Engineer: The target is a putative pre-16S rRNA nuclease from Desulfurobacteriaceae: MKRVMALDVGFKKIGIAVSDPLLLTANPHSIIYRKSNKETFSKLLELIEKLDVGKIIIGIPISSEGKETKMAEKIKKFALKLDSFLKERGKKIEIVFIDESYSSLEAKELCRFLGKTEKEEIDDIAAALMLKEWLKVSTMY

The starting design is an antibody Fv: VH: QVQLVQSGAEVKKPGASVKVSCKASGYGSTKVPIHWVRQAPGQGLEWMGYIRISSGSTKYNEKFKGKATMTSDTSASTAYMELSSLRSDDTAVYYCARGSVRRVLDLHYWGQGTTVTVSS VL: DIVMTQSPSTLSASVGDRVTITCKASQSVSFLLAWYQQKPGKAPKLLISDADRLQSGVPSRFSGSGSGTEFTLTISSLQPDDFATYFCQQSLLNPWTFGQGTKLEIK

Modelled complex:
Amino acid sequence: MKRVMALDVGFKKIGIAVSDPLLLTANPHSIIYRKSNKETFSKLLELIEKLDVGKIIIGIPISSEGKETKMAEKIKKFALKLDSFLKERGKKIEIVFIDESYSSLEAKELCRFLGKTEKEEIDDIAAALMLKEWLKVSTMY
Amino acid sequence: QVQLVQSGAEVKKPGASVKVSCKASGYGSTKVPIHWVRQAPGQGLEWMGYIRISSGSTKYNEKFKGKATMTSDTSASTAYMELSSLRSDDTAVYYCARGSVRRVLDLHYWGQGTTVTVSS
Amino acid sequence: DIVMTQSPSTLSASVGDRVTITCKASQSVSFLLAWYQQKPGKAPKLLISDADRLQSGVPSRFSGSGSGTEFTLTISSLQPDDFATYFCQQSLLNPWTFGQGTKLEIK
């Protein structure tokens, strides 16, 4: 089976996690530092090809607060541009949006806190938390 | 199994208010947003907004601000929608609906609908 | 708001016919388009996600296509159970908006 990749899309960074080919585990992989869309999408395409990715899941914040609403719209637009970029290069990869708040918000906040106090980046771990929950639901349904 | 069960039909007079409930059960019931969708007689569907039961966070369609108030009760796993200052054109079926944990931008599960009739 | 316009408003057809319902968005929604079926007195049922992804349990005679501003729902060989009202819906921007509906009637 093709792997599933999860993206934690931020303003400056994108956290990346990938599953194993049997869709049993969620593994933190890497962090991309955003530059141009073209450069960022090219790095993602390289990983998609190398790891034989068949599906991308992207977390969006679903909230009534204006800041989070604006971020959700930006993440959707990023994903739509990524979809176009991949299709132009012959890649038809399903992109699915998930609620980033559904996976343990407390665990994400703890990871973010520990990352700041330990001066470690945790964006790929945050992506893995979302992917882990997505895989768990998949085996239930 | 995911299930959304709504309160029963209501008949109200103009100027009154009504509170419709939507009890959510199954996987993700309090964490996945509950959307409210209205359908006037013989008409299409109108998205009214959503509420996350666990936090009480809401997003309203601007058209319904001031008319609709969404609240929740986490311990009862229930979303509520109150319609105030009812008018005859508020007569409609009101649905609650939600996405799945795996696809949040589609409405996979729907309540049975609550008919609200406003007549003099 | 993104206005979703369906055509036709009413469609008469016979069992076995191939039918096509169209949905036009007032601005691009890319692939963020869903199709719902609604029978009288019942809640809507999700048929298709992301313009062309058939939901589990939905018959393969249903298909969706399109991207951007124009989308179609196709039923390849109409069955008696398919007479219903169909709605498209965009989820790119709040407020989420539905098309006005297409009523599919028996000829």

How does it sit?

Analyst: All structures and binding effects here are computed, not measured. Numbering is sequential along each chain; antibody residues are marked VH or VL, and the rest are the target's.

CDR-H3 is central: VH V104 pairs backbones with strand residue F97, while VH R102 reaches the helix bearing W134. Other VH loops cover I62 and Y102, and VL lies against the helix carrying K76 and L80.

Engineer: What happens with VH V32A and VH R102Q together?

Analyst: VH V32 rests against Y102. VH R102 contacts W134, V137 and S138, and its backbone hydrogen-bonds to W134. The pair is predicted to strengthen binding, so this mutant becomes the template for further swaps.

The alanine has no lasting contact, and VH Y27 leaves Y102, but the glutamine hydrogen-bonds to S138 and the W134 backbone. A neutral amide may suit this helix, though neither swap can be credited alone.

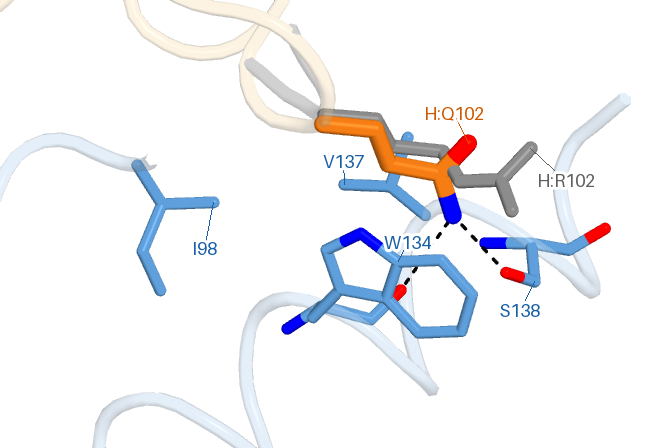
VH R102Q beside W134, V137 and S138, with the old side chain gray, the new one orange and target residues blue. Only one of the repeated predictions is pictured each time, with dashes for its possible hydrogen bonds; the text goes by what most predictions agree on, which may be fewer bonds.

Engineer: And VH R52G with VL F31M?

Analyst: VH R52, in CDR-H2, forms a salt bridge with D99 and hydrogen-bonds to S101 and the I62 backbone. VL F31 lies against L80, D83 and F97. Computed binding goes down.

Glycine gives up those polar links, and methionine loses F97. Either loss could matter, despite new hydrogen bonds from neighboring VH residues.

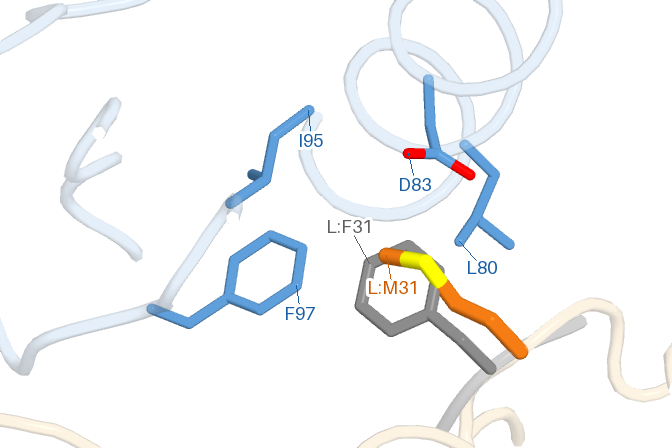
VL F31M with L80, D83, I95 and F97.

Engineer: What about VH S57G plus VH R103H?

Analyst: VH S57 touches S64, while VH R103 pairs with E94 and leans on V96. This mutant ranks lower than the template.

Glycine only grazes S64, and histidine keeps V96 without the salt bridge. Being shorter and mostly neutral, it probably serves E94 poorly, although the glycine may contribute.

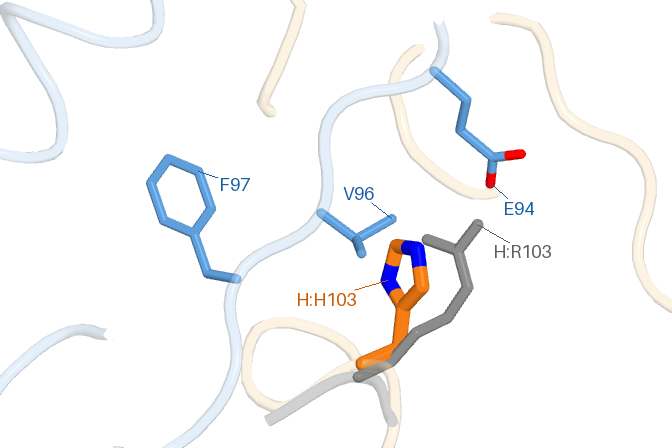
VH R103H with E94, V96 and F97.

Engineer: How does VL R53T fare?

Analyst: This CDR-L2 arginine also contacts E94 and forms a salt bridge with it. Computed binding is essentially unchanged, so the template stays. Threonine hardly reaches E94, suggesting that this bridge is dispensable while VH R103 supplies its own.

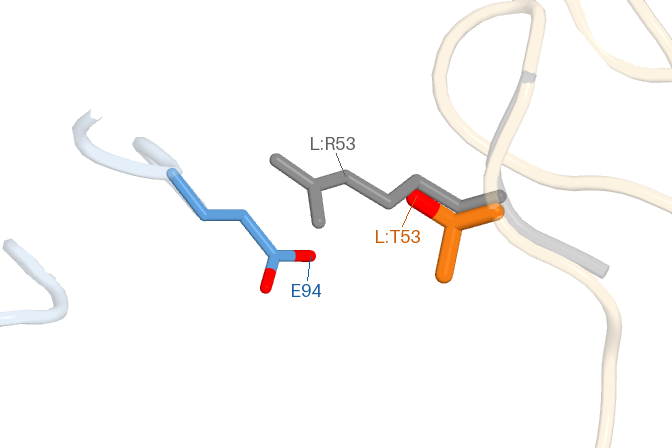
VL R53T beside E94.

Engineer: What do VH V101K and VL L93K do together?

Analyst: VH V101 sits against V137, and VL L93 against E73. The modelled interaction gets weaker.

The VH lysine keeps V137 and adds a salt bridge to E133, while the VL lysine finds no consistent partner. VH Q102 loses its hydrogen bond to the W134 backbone, and VH Y27 leaves M140. These losses may outweigh the new bridge.

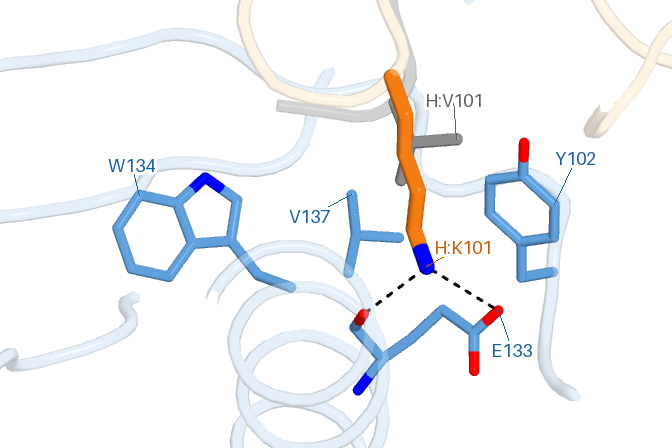
VH V101K with Y102, E133, W134 and V137.

Engineer: And VH V101K alone?

Analyst: Replacing just the valine beside V137 is also predicted to weaken binding. Lysine touches Y102 and V137 and bridges to E133, yet the same VH Q102 bond disappears. The long side chain seems to disturb its neighbor, and the template keeps valine.

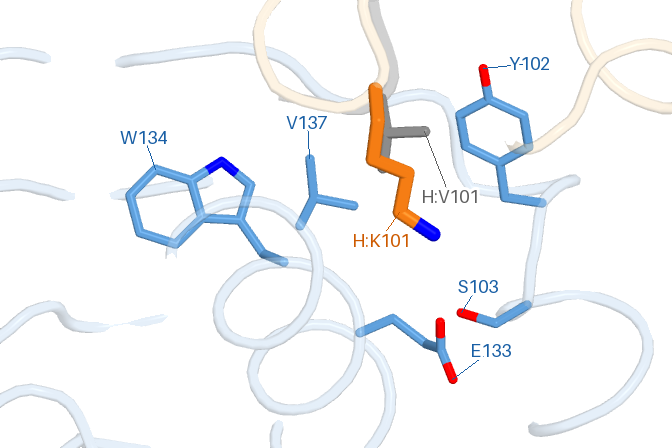
VH V101K with Y102, S103, E133, W134 and V137.

Engineer: What comes of VH P33L?

Analyst: That CDR-H1 proline rests on loop residue I62. Computed binding goes up, and leucine joins the template.

It contacts the same isoleucine, while VH Y50 loses a hydrogen bond to the S63 backbone, so the contacts don't explain the gain. A larger, more flexible hydrophobic residue may simply fit better.

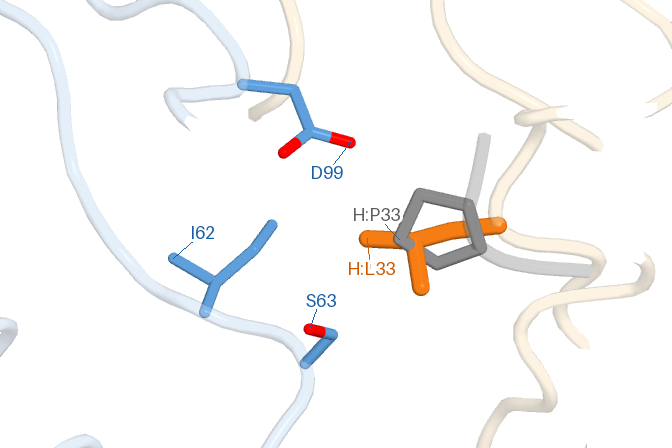
VH P33L with I62, S63 and D99.

Engineer: How about VH S57A?

Analyst: In this template, the serine only brushes S63. The mutant ranks about level and is not kept. Alanine skims S63 and S64, and VL F31 gains I95. The serine hydroxyl probably contributes little here.

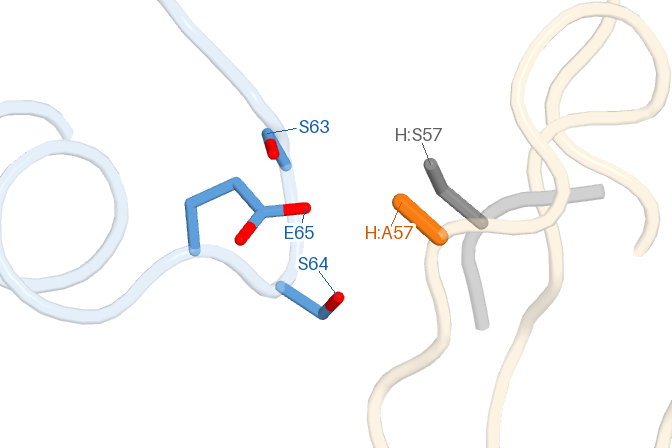
VH S57A with S63, S64 and E65.

Engineer: What does VH Y27R do?

Analyst: The tyrosine hydrogen-bonds to E133 and lies against V137 and M140. Predicted binding stays much the same, and the template keeps tyrosine.

Arginine loses those contacts and sits near the positive K136, while the VH G28 backbone loses its bond to Y102. The contacts don't explain this tolerance, though this edge may carry little weight.

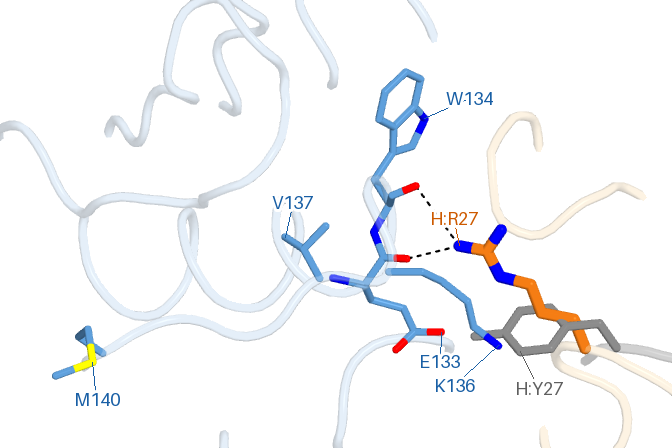
VH Y27R with E133, K136, V137 and M140.

Engineer: And VL R53K?

Analyst: This again replaces the arginine bridging to E94. The modelled interaction holds about steady, leaving the template unchanged.

Lysine touches E94 without a salt bridge. Elsewhere, VH Y50 regains its S63 bond and VH R103 approaches the positive K55. As with threonine, the VL bridge appears optional.

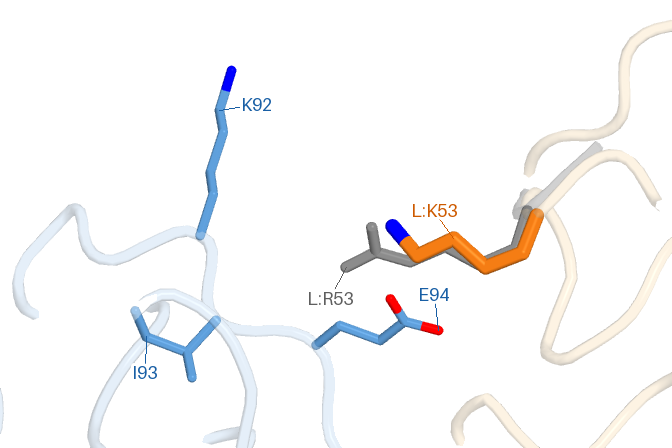
VL R53K with K92, I93 and E94.

Engineer: What happens with VH Q102Y?

Analyst: The glutamine contacts W134 and V137, hydrogen-bonding to S138 and, through both side chain and backbone, to W134. The swap is predicted to weaken binding.

Tyrosine reaches Y141 and bonds to the V137 and S138 backbones, but the W134 hydrogen bonds vanish. Those may matter more than broader coverage.

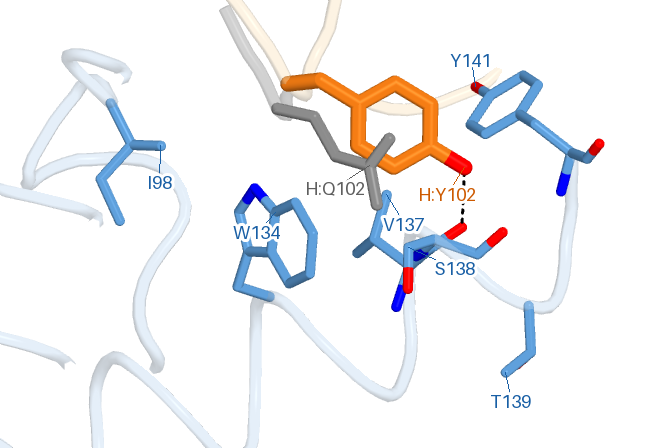
VH Q102Y with W134, V137, S138 and Y141.

Engineer: What about VL S30G?

Analyst: This CDR-L1 serine sits against L80. The mutant ranks higher and becomes the template.

Glycine scarcely meets L80, but VL F31 gains I95, VL L32 gains K76, and VL L92 gains L80. Removing the side chain plausibly lets these hydrophobic neighbors settle closer.

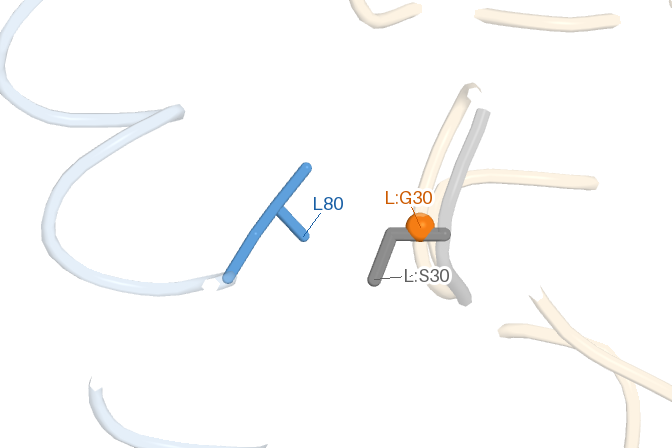
VL S30G beside L80.

Engineer: How does VH L105F compare?

Analyst: The CDR-H3 leucine nestles among I60, K76 and F97. Computed binding drops with the swap.

Phenylalanine keeps those partners and adds I62, but VH Y50 loses its hold on I62 and S63, and VH R52 its hydrogen bond to S63. The ring may crowd that target loop.

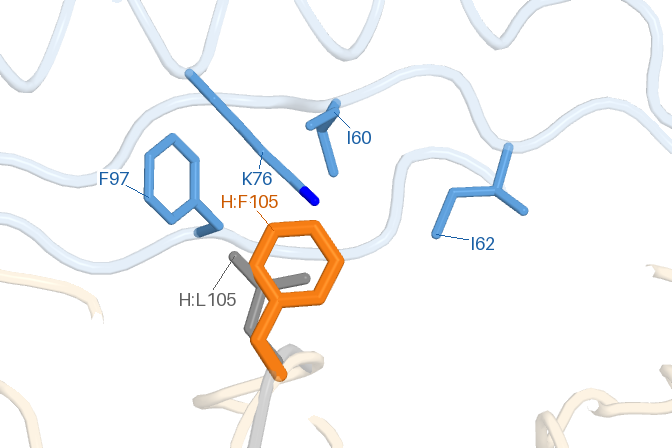
VH L105F with I60, I62, K76 and F97.

Engineer: And VL D50W with VL L92W?

Analyst: VL D50 lies near the similarly negative E94. VL L92 touches K76 and L80, and its backbone bonds to K76. The modelled interaction gets much weaker.

VL W50 reaches I95 and F97, and VL W92 adds K77, but VH V104 and VH L105 both lose I60. The added bulk may lift CDR-H3 from its seat, though the two swaps' effects can't be separated.

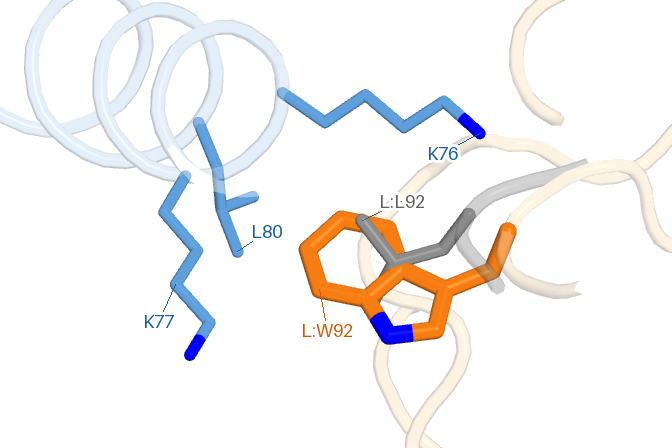
VL L92W with K76, K77 and L80.

Engineer: What about VH R103L with VL V29A?

Analyst: VH R103 bridges to E94 and contacts V96, while VL V29 just grazes L80. This mutant ranks far lower.

Alanine still grazes L80, but leucine loses E94 and hardly meets V96. VH V104 loses I60 and its backbone pairing with F97, and the VH Q102 backbone releases W134. The arginine likely anchors the loop, which fits the histidine mutant too, although neither isolates it.

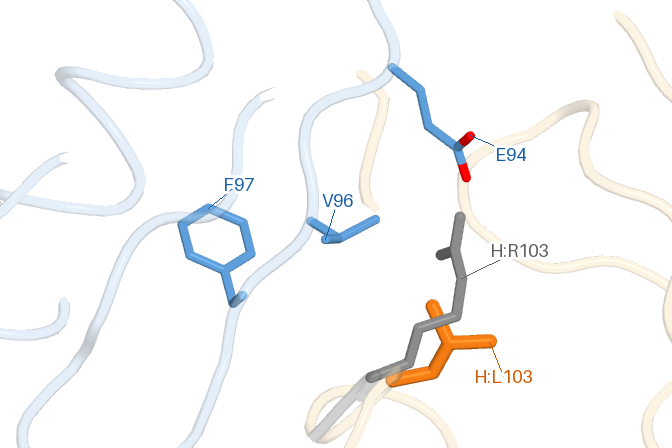
VH R103L with E94, V96 and F97.

Engineer: Which design comes out best overall?

Analyst: The template carrying VH V32A, VH P33L, VH R102Q and VL S30G ranks far higher than the start, with a confidently predicted interface: VH: QVQLVQSGAEVKKPGASVKVSCKASGYGSTKALIHWVRQAPGQGLEWMGYIRISSGSTKYNEKFKGKATMTSDTSASTAYMELSSLRSDDTAVYYCARGSVQRVLDLHYWGQGTTVTVSS VL: DIVMTQSPSTLSASVGDRVTITCKASQSVGFLLAWYQQKPGKAPKLLISDADRLQSGVPSRFSGSGSGTEFTLTISSLQPDDFATYFCQQSLLNPWTFGQGTKLEIK

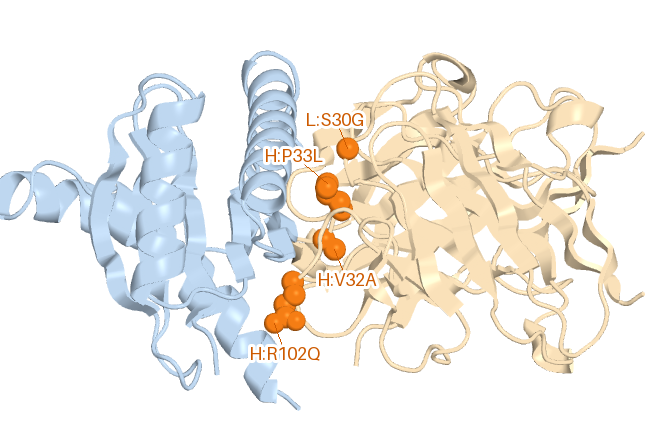
The final complex, with the target pale blue, the binder pale orange and side chains that differ from the start as orange spheres.

Engineer: So what does this target want from a binder?

Analyst: The predictions favor a well-seated CDR-H3: VH V104 paired with F97, leucine at VH 105 against I60, and probably arginine at VH 103 for E94. Along the W134 helix, they prefer compact valine at VH 101 and hydrogen-bonding glutamine at VH 102.

Around that core, they favor leucine at VH 33 against I62, and glycine at VL 30 with hydrophobic neighbors covering L80 and F97. VH R52 and VL F31 look worth keeping, on joint evidence only. VH 27 and VL 53 tolerate the swaps tried, and VH 57 accepts alanine.

Avoid lysine at VH 101, and extra aromatic bulk in or beside CDR-H3. In these models, such additions gain contacts but cost existing hydrogen bonds or core packing.